Target, the N-terminal domain of a bacterial DnaA protein: MSSESSKGNNPVLWEKLLNELEDKLQLGLLDRLRRVAAYHFEGDILILEPGTDQDREYFKGKAINQTLRLFAEKVAKVEKVRID

Starting binder, a 122-residue nanobody: QVQLVESGGGLVQAGGSLRLSCAASGLTFSDNPSGWFRQAPGKEREFVAAILWGGSTRYADSVKGRFTISRDNSKNTQYLQMNSLKPEDTAVYYCAAEVISPDPDIPPRAYWGQGTQVTVSS

Folding the sequences together gives this model.
Amino acid sequence: MSSESSKGNNPVLWEKLLNELEDKLQLGLLDRLRRVAAYHFEGDILILEPGTDQDREYFKGKAINQTLRLFAEKVAKVEKVRID
Amino acid sequence: QVQLVESGGGLVQAGGSLRLSCAASGLTFSDNPSGWFRQAPGKEREFVAAILWGGSTRYADSVKGRFTISRDNSKNTQYLQMNSLKPEDTAVYYCAAEVISPDPDIPPRAYWGQGTQVTVSS
Repeated sequence: MSSESSKGNNPVLWEKLLNELEDKLQLGLLDRLRRVAAYHFEGDILILEPGTDQDREYFKGKAINQTLRLFAEKVAKVEKVRID
Repeated sequence: QVQLVESGGGLVQAGGSLRLSCAASGLTFSDNPSGWFRQAPGKEREFVAAILWGGSTRYADSVKGRFTISRDNSKNTQYLQMNSLKPEDTAVYYCAAEVISPDPDIPPRAYWGQGTQVTVSS
């Protein structure tokens, strides 16, 4: 089990999300998600603690946040992504 | 204008090796994540390998230990070294890159090469 799987509460679903990004050439987003400090699936929300302040600003950008939400909705059936 | 041009494909016997190259213009591999995908007839295109920012690499499970992605920034070229080739590796191989804006309000753009055929005979 990789160190990414110990950062949050559902390693199977997390890896499914990362693999979908990989398959769709979303490599920049993949790289930043792999280095989050923590993730947590809670009800219909995915909660992310970014690894750096630069990553936090990246995830909050309009285009990037929309892409992240679309992939998370597709793969994990969440309705929101919250960036802590 | 971005252009990615693959070369190095061909016919090779099972167990053989090939090295694919992808030369880029209009983007730099040192600044942008990039990789290789492949598509066999009648199948969906699938991920093969990538180089991410900072130089870390990822591989599809089916190629781990046999394929190595690398790049030469001075030539603005990425490579896929393919060893121990199997007939299942037969596909068109595509170079791909993701150009990422420093402005996170601007979506990344994907660029693809035209592909190079790899055929592995038994």

The site has two parts. One runs from N19 to R35 on the target, where a short loop carrying L25 and Q26 joins helical stretches that mix exposed leucines with charged residues. The other lies around the target's Y58 and G61 to I64. The nanobody meets the first with its framework and all three CDR loops, and reaches the second with CDR3.

Residues are numbered sequentially along each chain, without an antibody numbering scheme. All structures and outcomes here come from computer prediction, so real binding may differ. Each variant is built on and compared with the baseline, the best design up to that point.

## Variant 1: R58N and D105T

The binder's R58, in CDR2, forms a salt bridge with the target's E22 and lies against L30 and the like-charged R34. D105, in CDR3, hydrogen bonds to the backbone of the target's K62. The predicted outcome of R58N with D105T is a large loss of binding.

The model cannot place this variant reliably. Each mutation removes a charged side chain from a polar contact, so either could be responsible. The starting design remains the baseline.

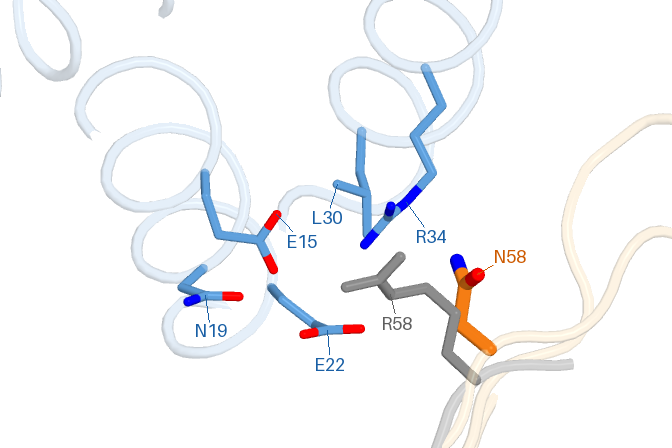
R58N near the target's E22, L30 and R34, with the old side chain in gray, the new one in orange and target residues in blue. The close-ups each come from a single predicted structure, whose polar contacts are dashed; a bond that most other predictions lack is treated as absent in the text.

## Variant 2: R58P and P108L

R58P replaces the partner of the target's E22, while P108L changes a CDR3 proline resting on the target's I64. Versus the baseline, this variant is predicted to be a much weaker binder.

No dependable pose emerges, and both mutations are dropped. Proline cannot form the salt bridge and may distort the strand at 58, while leucine at 108 could loosen CDR3.

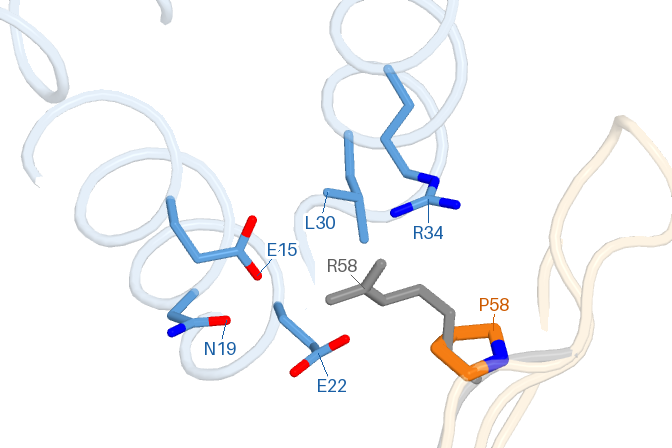
R58P near the target's E22, L30 and R34, with the variant laid onto the baseline's pose.

## Variant 3: W53D

The binder's W53, in CDR2, leans against the target's G28 and R32. Following W53D, the modelled complex is more stable.

D53 forms a salt bridge with R32. That pairing seems to outweigh the lost aromatic surface and the nearby negative charge of the target's D31. The gain also survives the loss of R58's contact with L30 and of a backbone hydrogen bond between P104 and the target's A63. W53D joins the baseline.

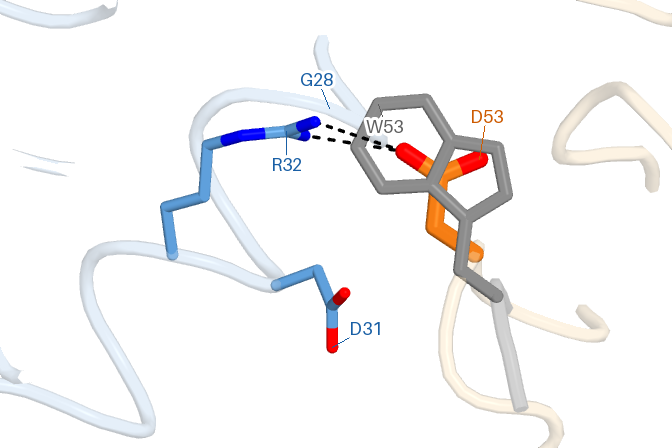
W53D beside the target's G28, D31 and R32.

## Variant 4: P104G and I106V

In CDR3, P104 now only skims the target's E57 and G61 to I64, and I106 grazes A63. The computed outcome of P104G with I106V is a gain in binding.

G104 makes backbone-to-backbone hydrogen bonds with A63 and I64, while V106 stays as peripheral as the isoleucine was. Removing proline frees a backbone NH and lets the loop adjust, which is a plausible explanation, though neither mutation is tested alone. Both are carried forward.

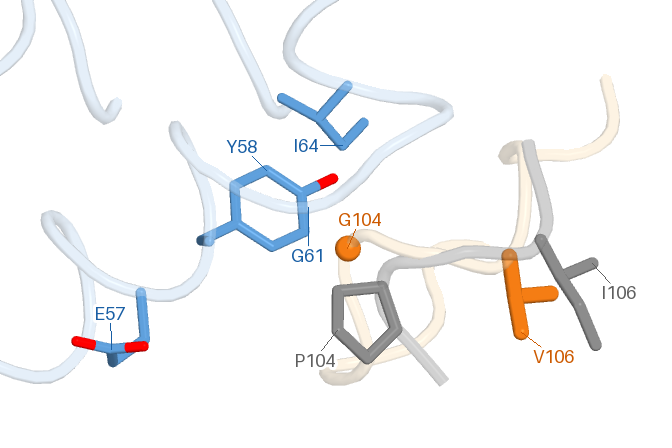
P104G and I106V near the target's E57, Y58, G61 and I64.

## Variant 5: P33V and R58D

The binder's P33, in CDR1, sits against the target's L27, and R58 pairs with E22. Against the baseline, the P33V and R58D variant is expected to bind far more weakly.

Its position on the target is uncertain. Aspartate at 58 would face E22 with the same charge, and valine may reshape CDR1 beside L27. Neither is kept.

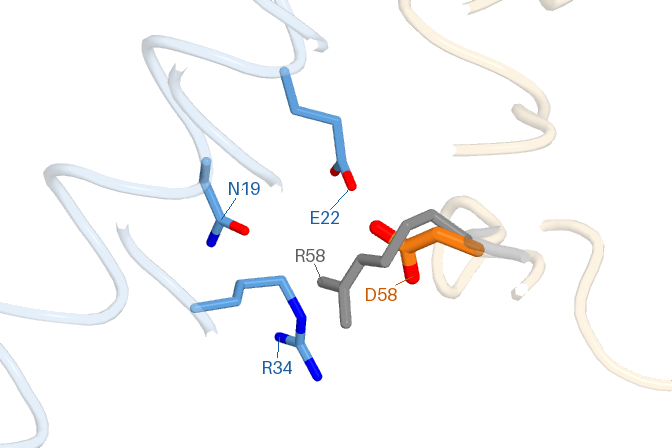
R58D near the target's N19, E22 and R34, with the variant laid onto the baseline's pose.

## Variant 6: S101I and P107F

Both positions are in CDR3, where S101 brushes the target's Y58 and P107 rests on A63. With S101I and P107F, the predicted complex is much less stable.

There is no trustworthy pose to inspect. Two bulkier side chains and the loss of a proline may disrupt the loop's shape. The baseline stands.

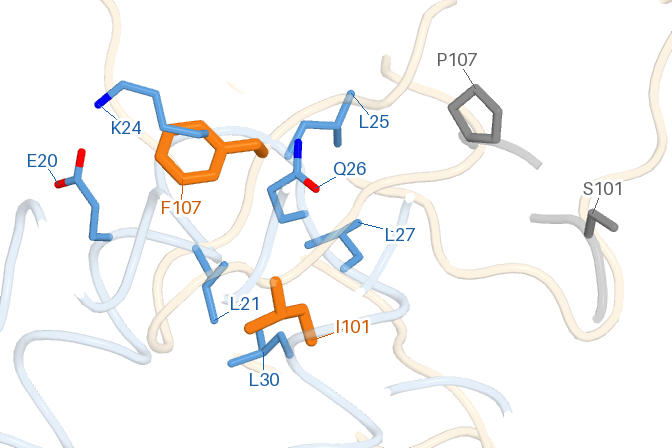
P107F and S101I, with the variant laid onto the baseline's pose and target residues including L21, L25, Q26 and L27 shown.

## Variant 7: E98D and D105S

The binder's E98, in CDR3, touches the target's Q26 and hydrogen bonds to the backbone of L27 and G28. D105 bonds to the backbone of K62. E98D with D105S brings a large predicted loss of binding.

D98 keeps the hydrogen bonds but lies against L25 and L27 instead of Q26. S105 loses K62 and only grazes A63. Elsewhere, the binder's G54 loses its backbone hydrogen bond to D31, and I100 leaves Y58. The shorter side chains may shift the whole fit, and both are discarded.

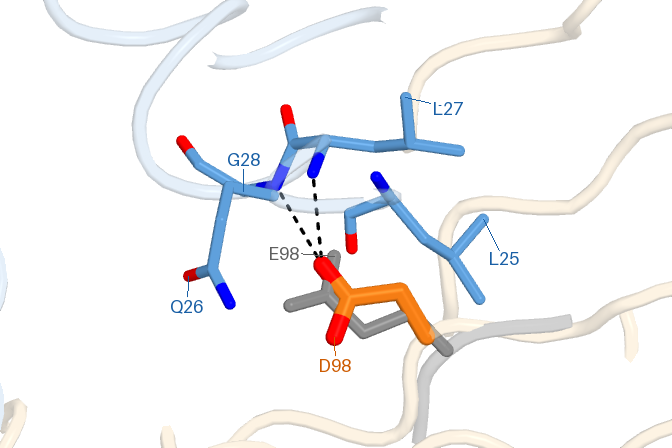
E98D beside the target's L25, Q26, L27 and G28.

## Variant 8: I100L

The binder's I100, in CDR3, lies against the target's Y58. Compared with the baseline, the I100L variant is predicted to be about an equally good binder.

L100 touches G28 instead, and P108 loses contact with I64. The contact with Y58 therefore looks dispensable, at least when another replaces it. The baseline keeps isoleucine.

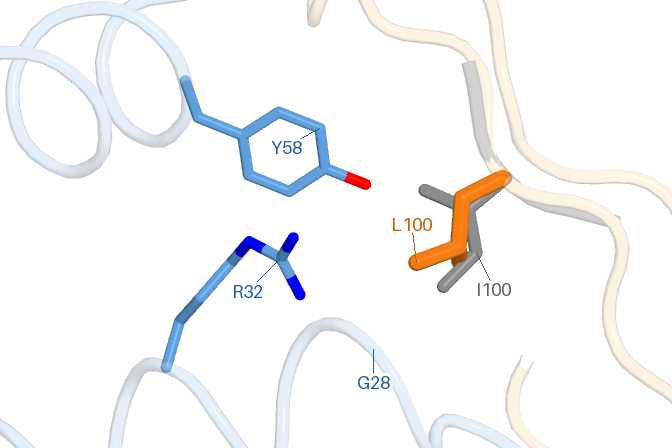
I100L among the target's G28, R32 and Y58.

## Variant 9: D53E and I100V

D53E lengthens the acid paired with the target's R32, and I100V trims the side chain touching Y58. After these mutations, the modelled complex is about equally stable.

E53 keeps the salt bridge and V100 still reaches Y58. The binder's L52 and S56 gain contacts with R34, and R58 settles against E22, but the G54 bond to D31 and the P108 contact with I64 disappear. These shifts may cancel out. The baseline is unchanged.

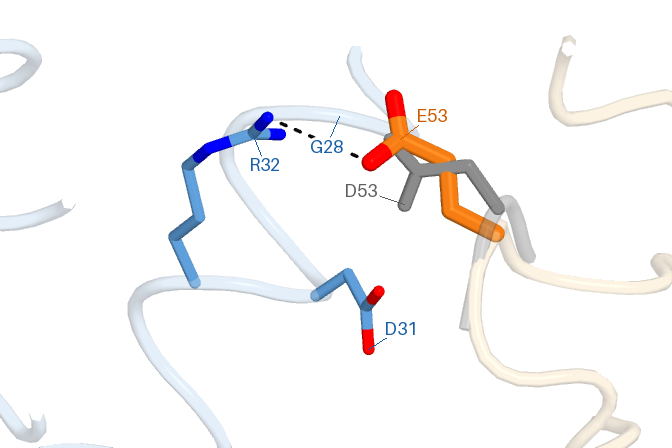
D53E beside the target's G28, D31 and R32.

## Variant 10: G104N

The binder's G104 uses its backbone to hydrogen bond with the target's A63 and I64. The expected outcome of G104N is no real change in binding.

N104 keeps the bond to A63 and loses the one to I64, while bonding to the backbone of E57 and touching Y58. Glycine is apparently not essential, perhaps because asparagine also has a backbone NH and tolerates unusual backbone angles. G104 stays in the baseline.

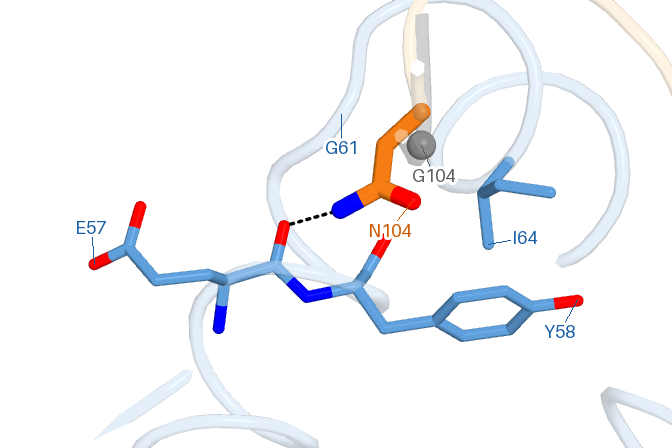
G104N near the target's E57, Y58, G61 and I64.

## Variant 11: R58S and E98Y

R58S changes the binder's partner for E22, and E98Y changes the residue bonded to the backbone of the target's L27 and G28. This variant is predicted to be far weaker than the baseline.

The model finds no convincing arrangement. Serine cannot make a salt bridge, and a tyrosine ring is probably a poor substitute for a carboxylate facing backbone NH groups. Both mutations are dropped.

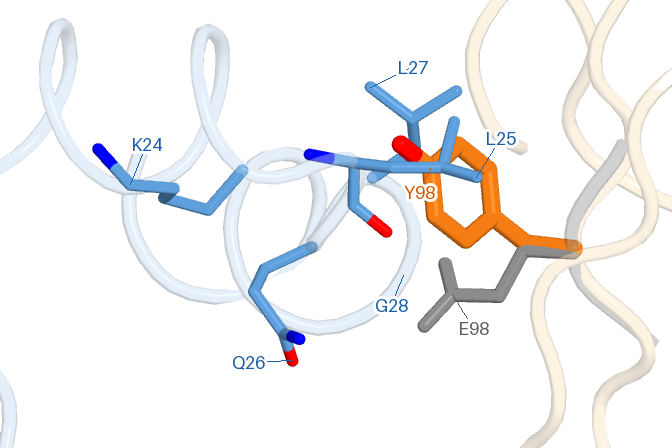
E98Y near the target's L25, Q26, L27 and G28, with the variant laid onto the baseline's pose.

## Variant 12: R58T and G104P

R58T alters the salt bridge partner of the target's E22, while G104P restores proline where the binder's backbone bonds to A63 and I64. Following the pair, the computed complex is less stable.

T58 hydrogen bonds to E22, and L52 gains contact with R34, but P104 only skims the target. Keeping a link to E22 may explain why this loss is milder than in the other variants at 58, though their accompanying mutations differ. The baseline holds.

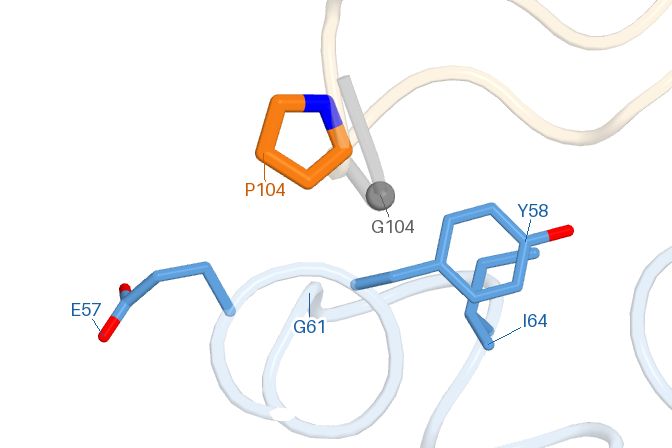
G104P near the target's E57, Y58, G61 and I64.

## Variant 13: G104P and A110V

G104P again changes the residue bonded to the target's A63 and I64, this time alongside A110V, at a CDR3 position just within reach of L25. The predicted result is a large loss of binding.

The pose is unreliable. Earlier designs dock with proline at 104, so valine at 110 may add to the damage, possibly by crowding the base of the loop. Neither mutation is retained.

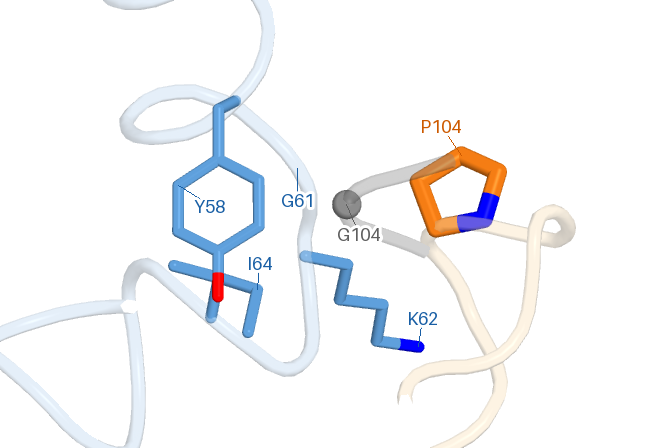
G104P near the target's Y58, G61, K62 and I64.

## Variant 14: A96P and I100Y

The binder's A96, at the start of CDR3, touches the target's L25, and I100 touches Y58. Relative to the baseline, the A96P and I100Y variant is expected to be a much weaker binder.

It has no well-defined placement. Proline could disturb the strand leading into CDR3, and tyrosine may be too large for a position that accepts leucine and valine. The baseline stays.

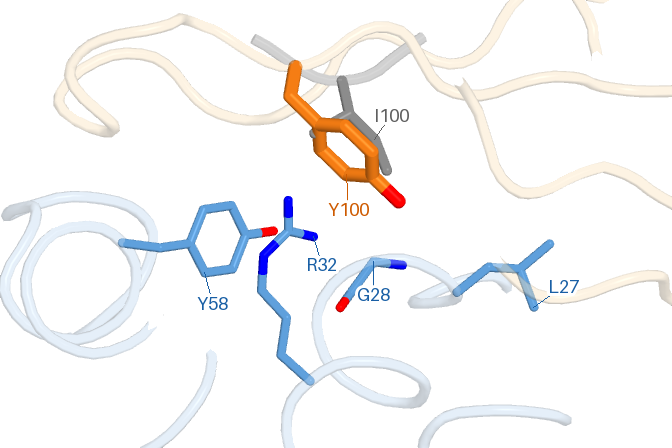
I100Y near the target's L27, G28, R32 and Y58.

## Variant 15: L52I and V106F

The binder's L52, in CDR2, nestles against the target's L27, L30 and D31, while V106 has only glancing contact with A63. With L52I and V106F, the modelled complex is far less stable.

No credible pose is available to explain why. Isoleucine branches closer to the backbone and might fit poorly, or phenylalanine might displace CDR3. Both are set aside.

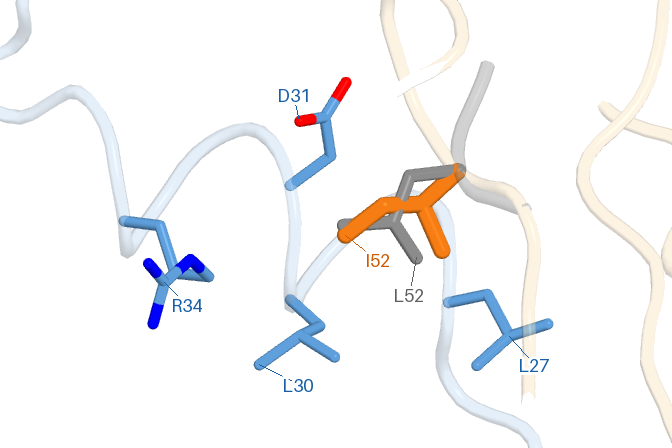
L52I near the target's L27, L30, D31 and R34, with the variant laid onto the baseline's pose.

## Variant 16: D53E

Here the binder's D53, paired with the target's R32 and close to D31, changes on its own. The computed outcome of D53E is essentially unchanged binding.

The salt bridge persists, and R58 gains close contact with E22 and L30. As variant 9 suggests, charge seems to matter more than length at 53. The baseline keeps aspartate.

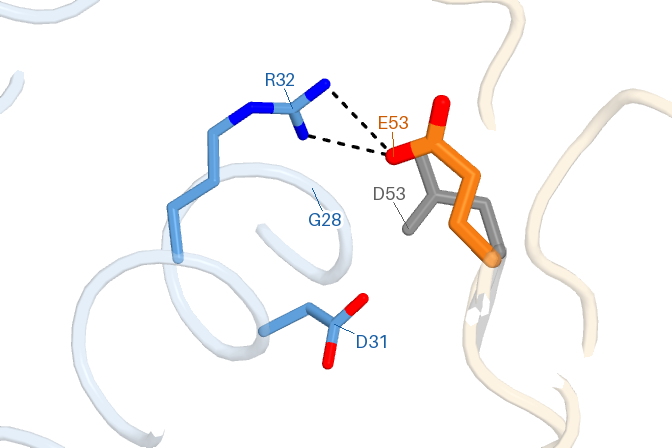
D53E next to the target's G28, D31 and R32.

## Variant 17: A96S and I100L

A96S adds a hydroxyl to the binder residue touching the target's L25, and I100L changes the one touching Y58. Versus the baseline, this variant is predicted to be the weaker binder.

S96 still meets L25, and L100 again turns to G28. Since I100L alone is about neutral, A96S is the likely cause, perhaps because a polar group is costly against leucine. Neither is carried forward.

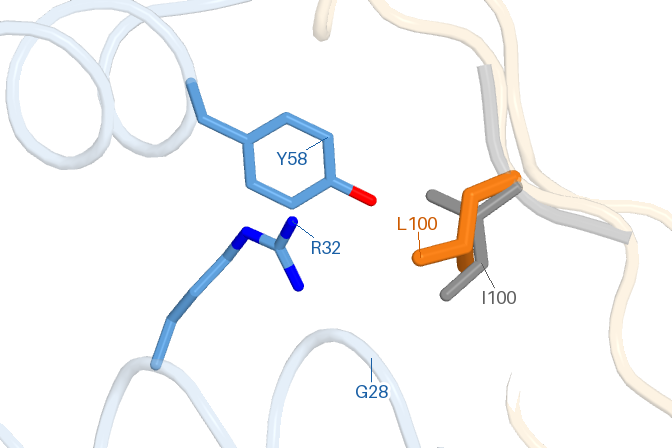
I100L near the target's G28, R32 and Y58.

## Variant 18: D53W and G54D

In CDR2, D53 pairs with the target's R32, and G54 makes a backbone hydrogen bond to D31. Following D53W and G54D, the predicted complex is much less stable.

W53 touches R32 without a salt bridge, and D54 trades the hydrogen bond for a negative charge beside D31. P108 also loses I64, though R58 gains contact with E22 and L30. Undoing the helpful W53D probably costs something, and repulsion at 54 may compound it. The baseline is retained.

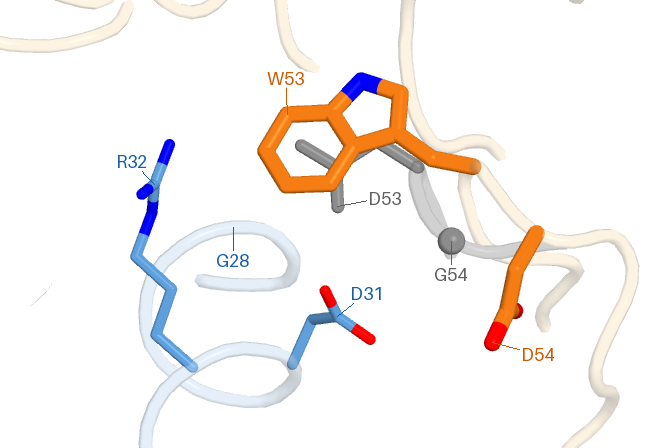
D53W and G54D beside the target's G28, D31 and R32.

## Variant 19: G54R and A97L

G54R replaces the binder's glycine bonded to the target's D31, and A97L enlarges a CDR3 residue at the fringe of L25. The predicted outcome of the pair is a gain in binding.

R54 gives up the hydrogen bond and lies against the target's R35 despite their like charges. L97 still only grazes L25, E98 gains contact with L25, and I100 leaves Y58. These contacts do not clearly explain the gain, and neither mutation can be credited alone. Both join the baseline.

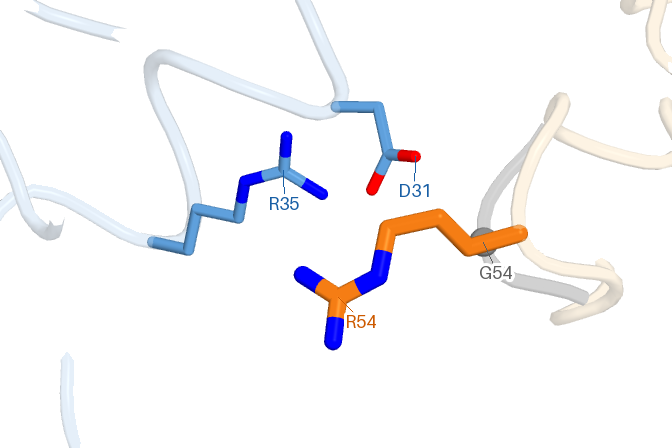
G54R near the target's D31 and R35.

## The resulting design

Variant 19 is the best design overall, carrying W53D, G54R, A97L, P104G and I106V. It has a confidently modelled interface and is predicted to bind far better than the starting nanobody.

Its sequence: QVQLVESGGGLVQAGGSLRLSCAASGLTFSDNPSGWFRQAPGKEREFVAAILDRGSTRYADSVKGRFTISRDNSKNTQYLQMNSLKPEDTAVYYCALEVISPDGDVPPRAYWGQGTQVTVSS

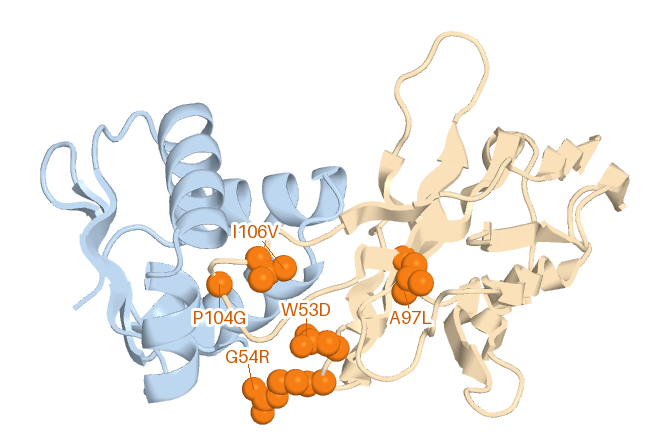
The whole final complex, with the target in pale blue, the binder in pale orange and side chains that differ from the start as orange spheres.

## What this target wants

The predictions favor nonpolar cover for the target's exposed leucines. The binder's F37, A96 and W112 surround L25, while P33, A50 and L52 meet L27. Position 96 appears to need a small, nonpolar side chain.

Around that core, they favor an acid of either length at binder position 53 for the target's R32, and arginine at 58 for E22. E98 and D105 offer carboxylates to the target's backbone at L27, G28 and K62. Every variant changing 58, 98 or 105 fares worse, although each also carries a second mutation.

At the target's A63 and I64, the models favor an adaptable backbone at binder position 104, with glycine or asparagine, followed by P107 and P108 resting on the surface. Position 100 accepts isoleucine, leucine or valine. Arginine at 54 and leucine at 97 are favored as a pair.

The predictions argue against a polar residue at 96 and, less directly, against proline at 58, 96 or 104, an acid at 54 or 58, and new aromatic bulk in CDR3.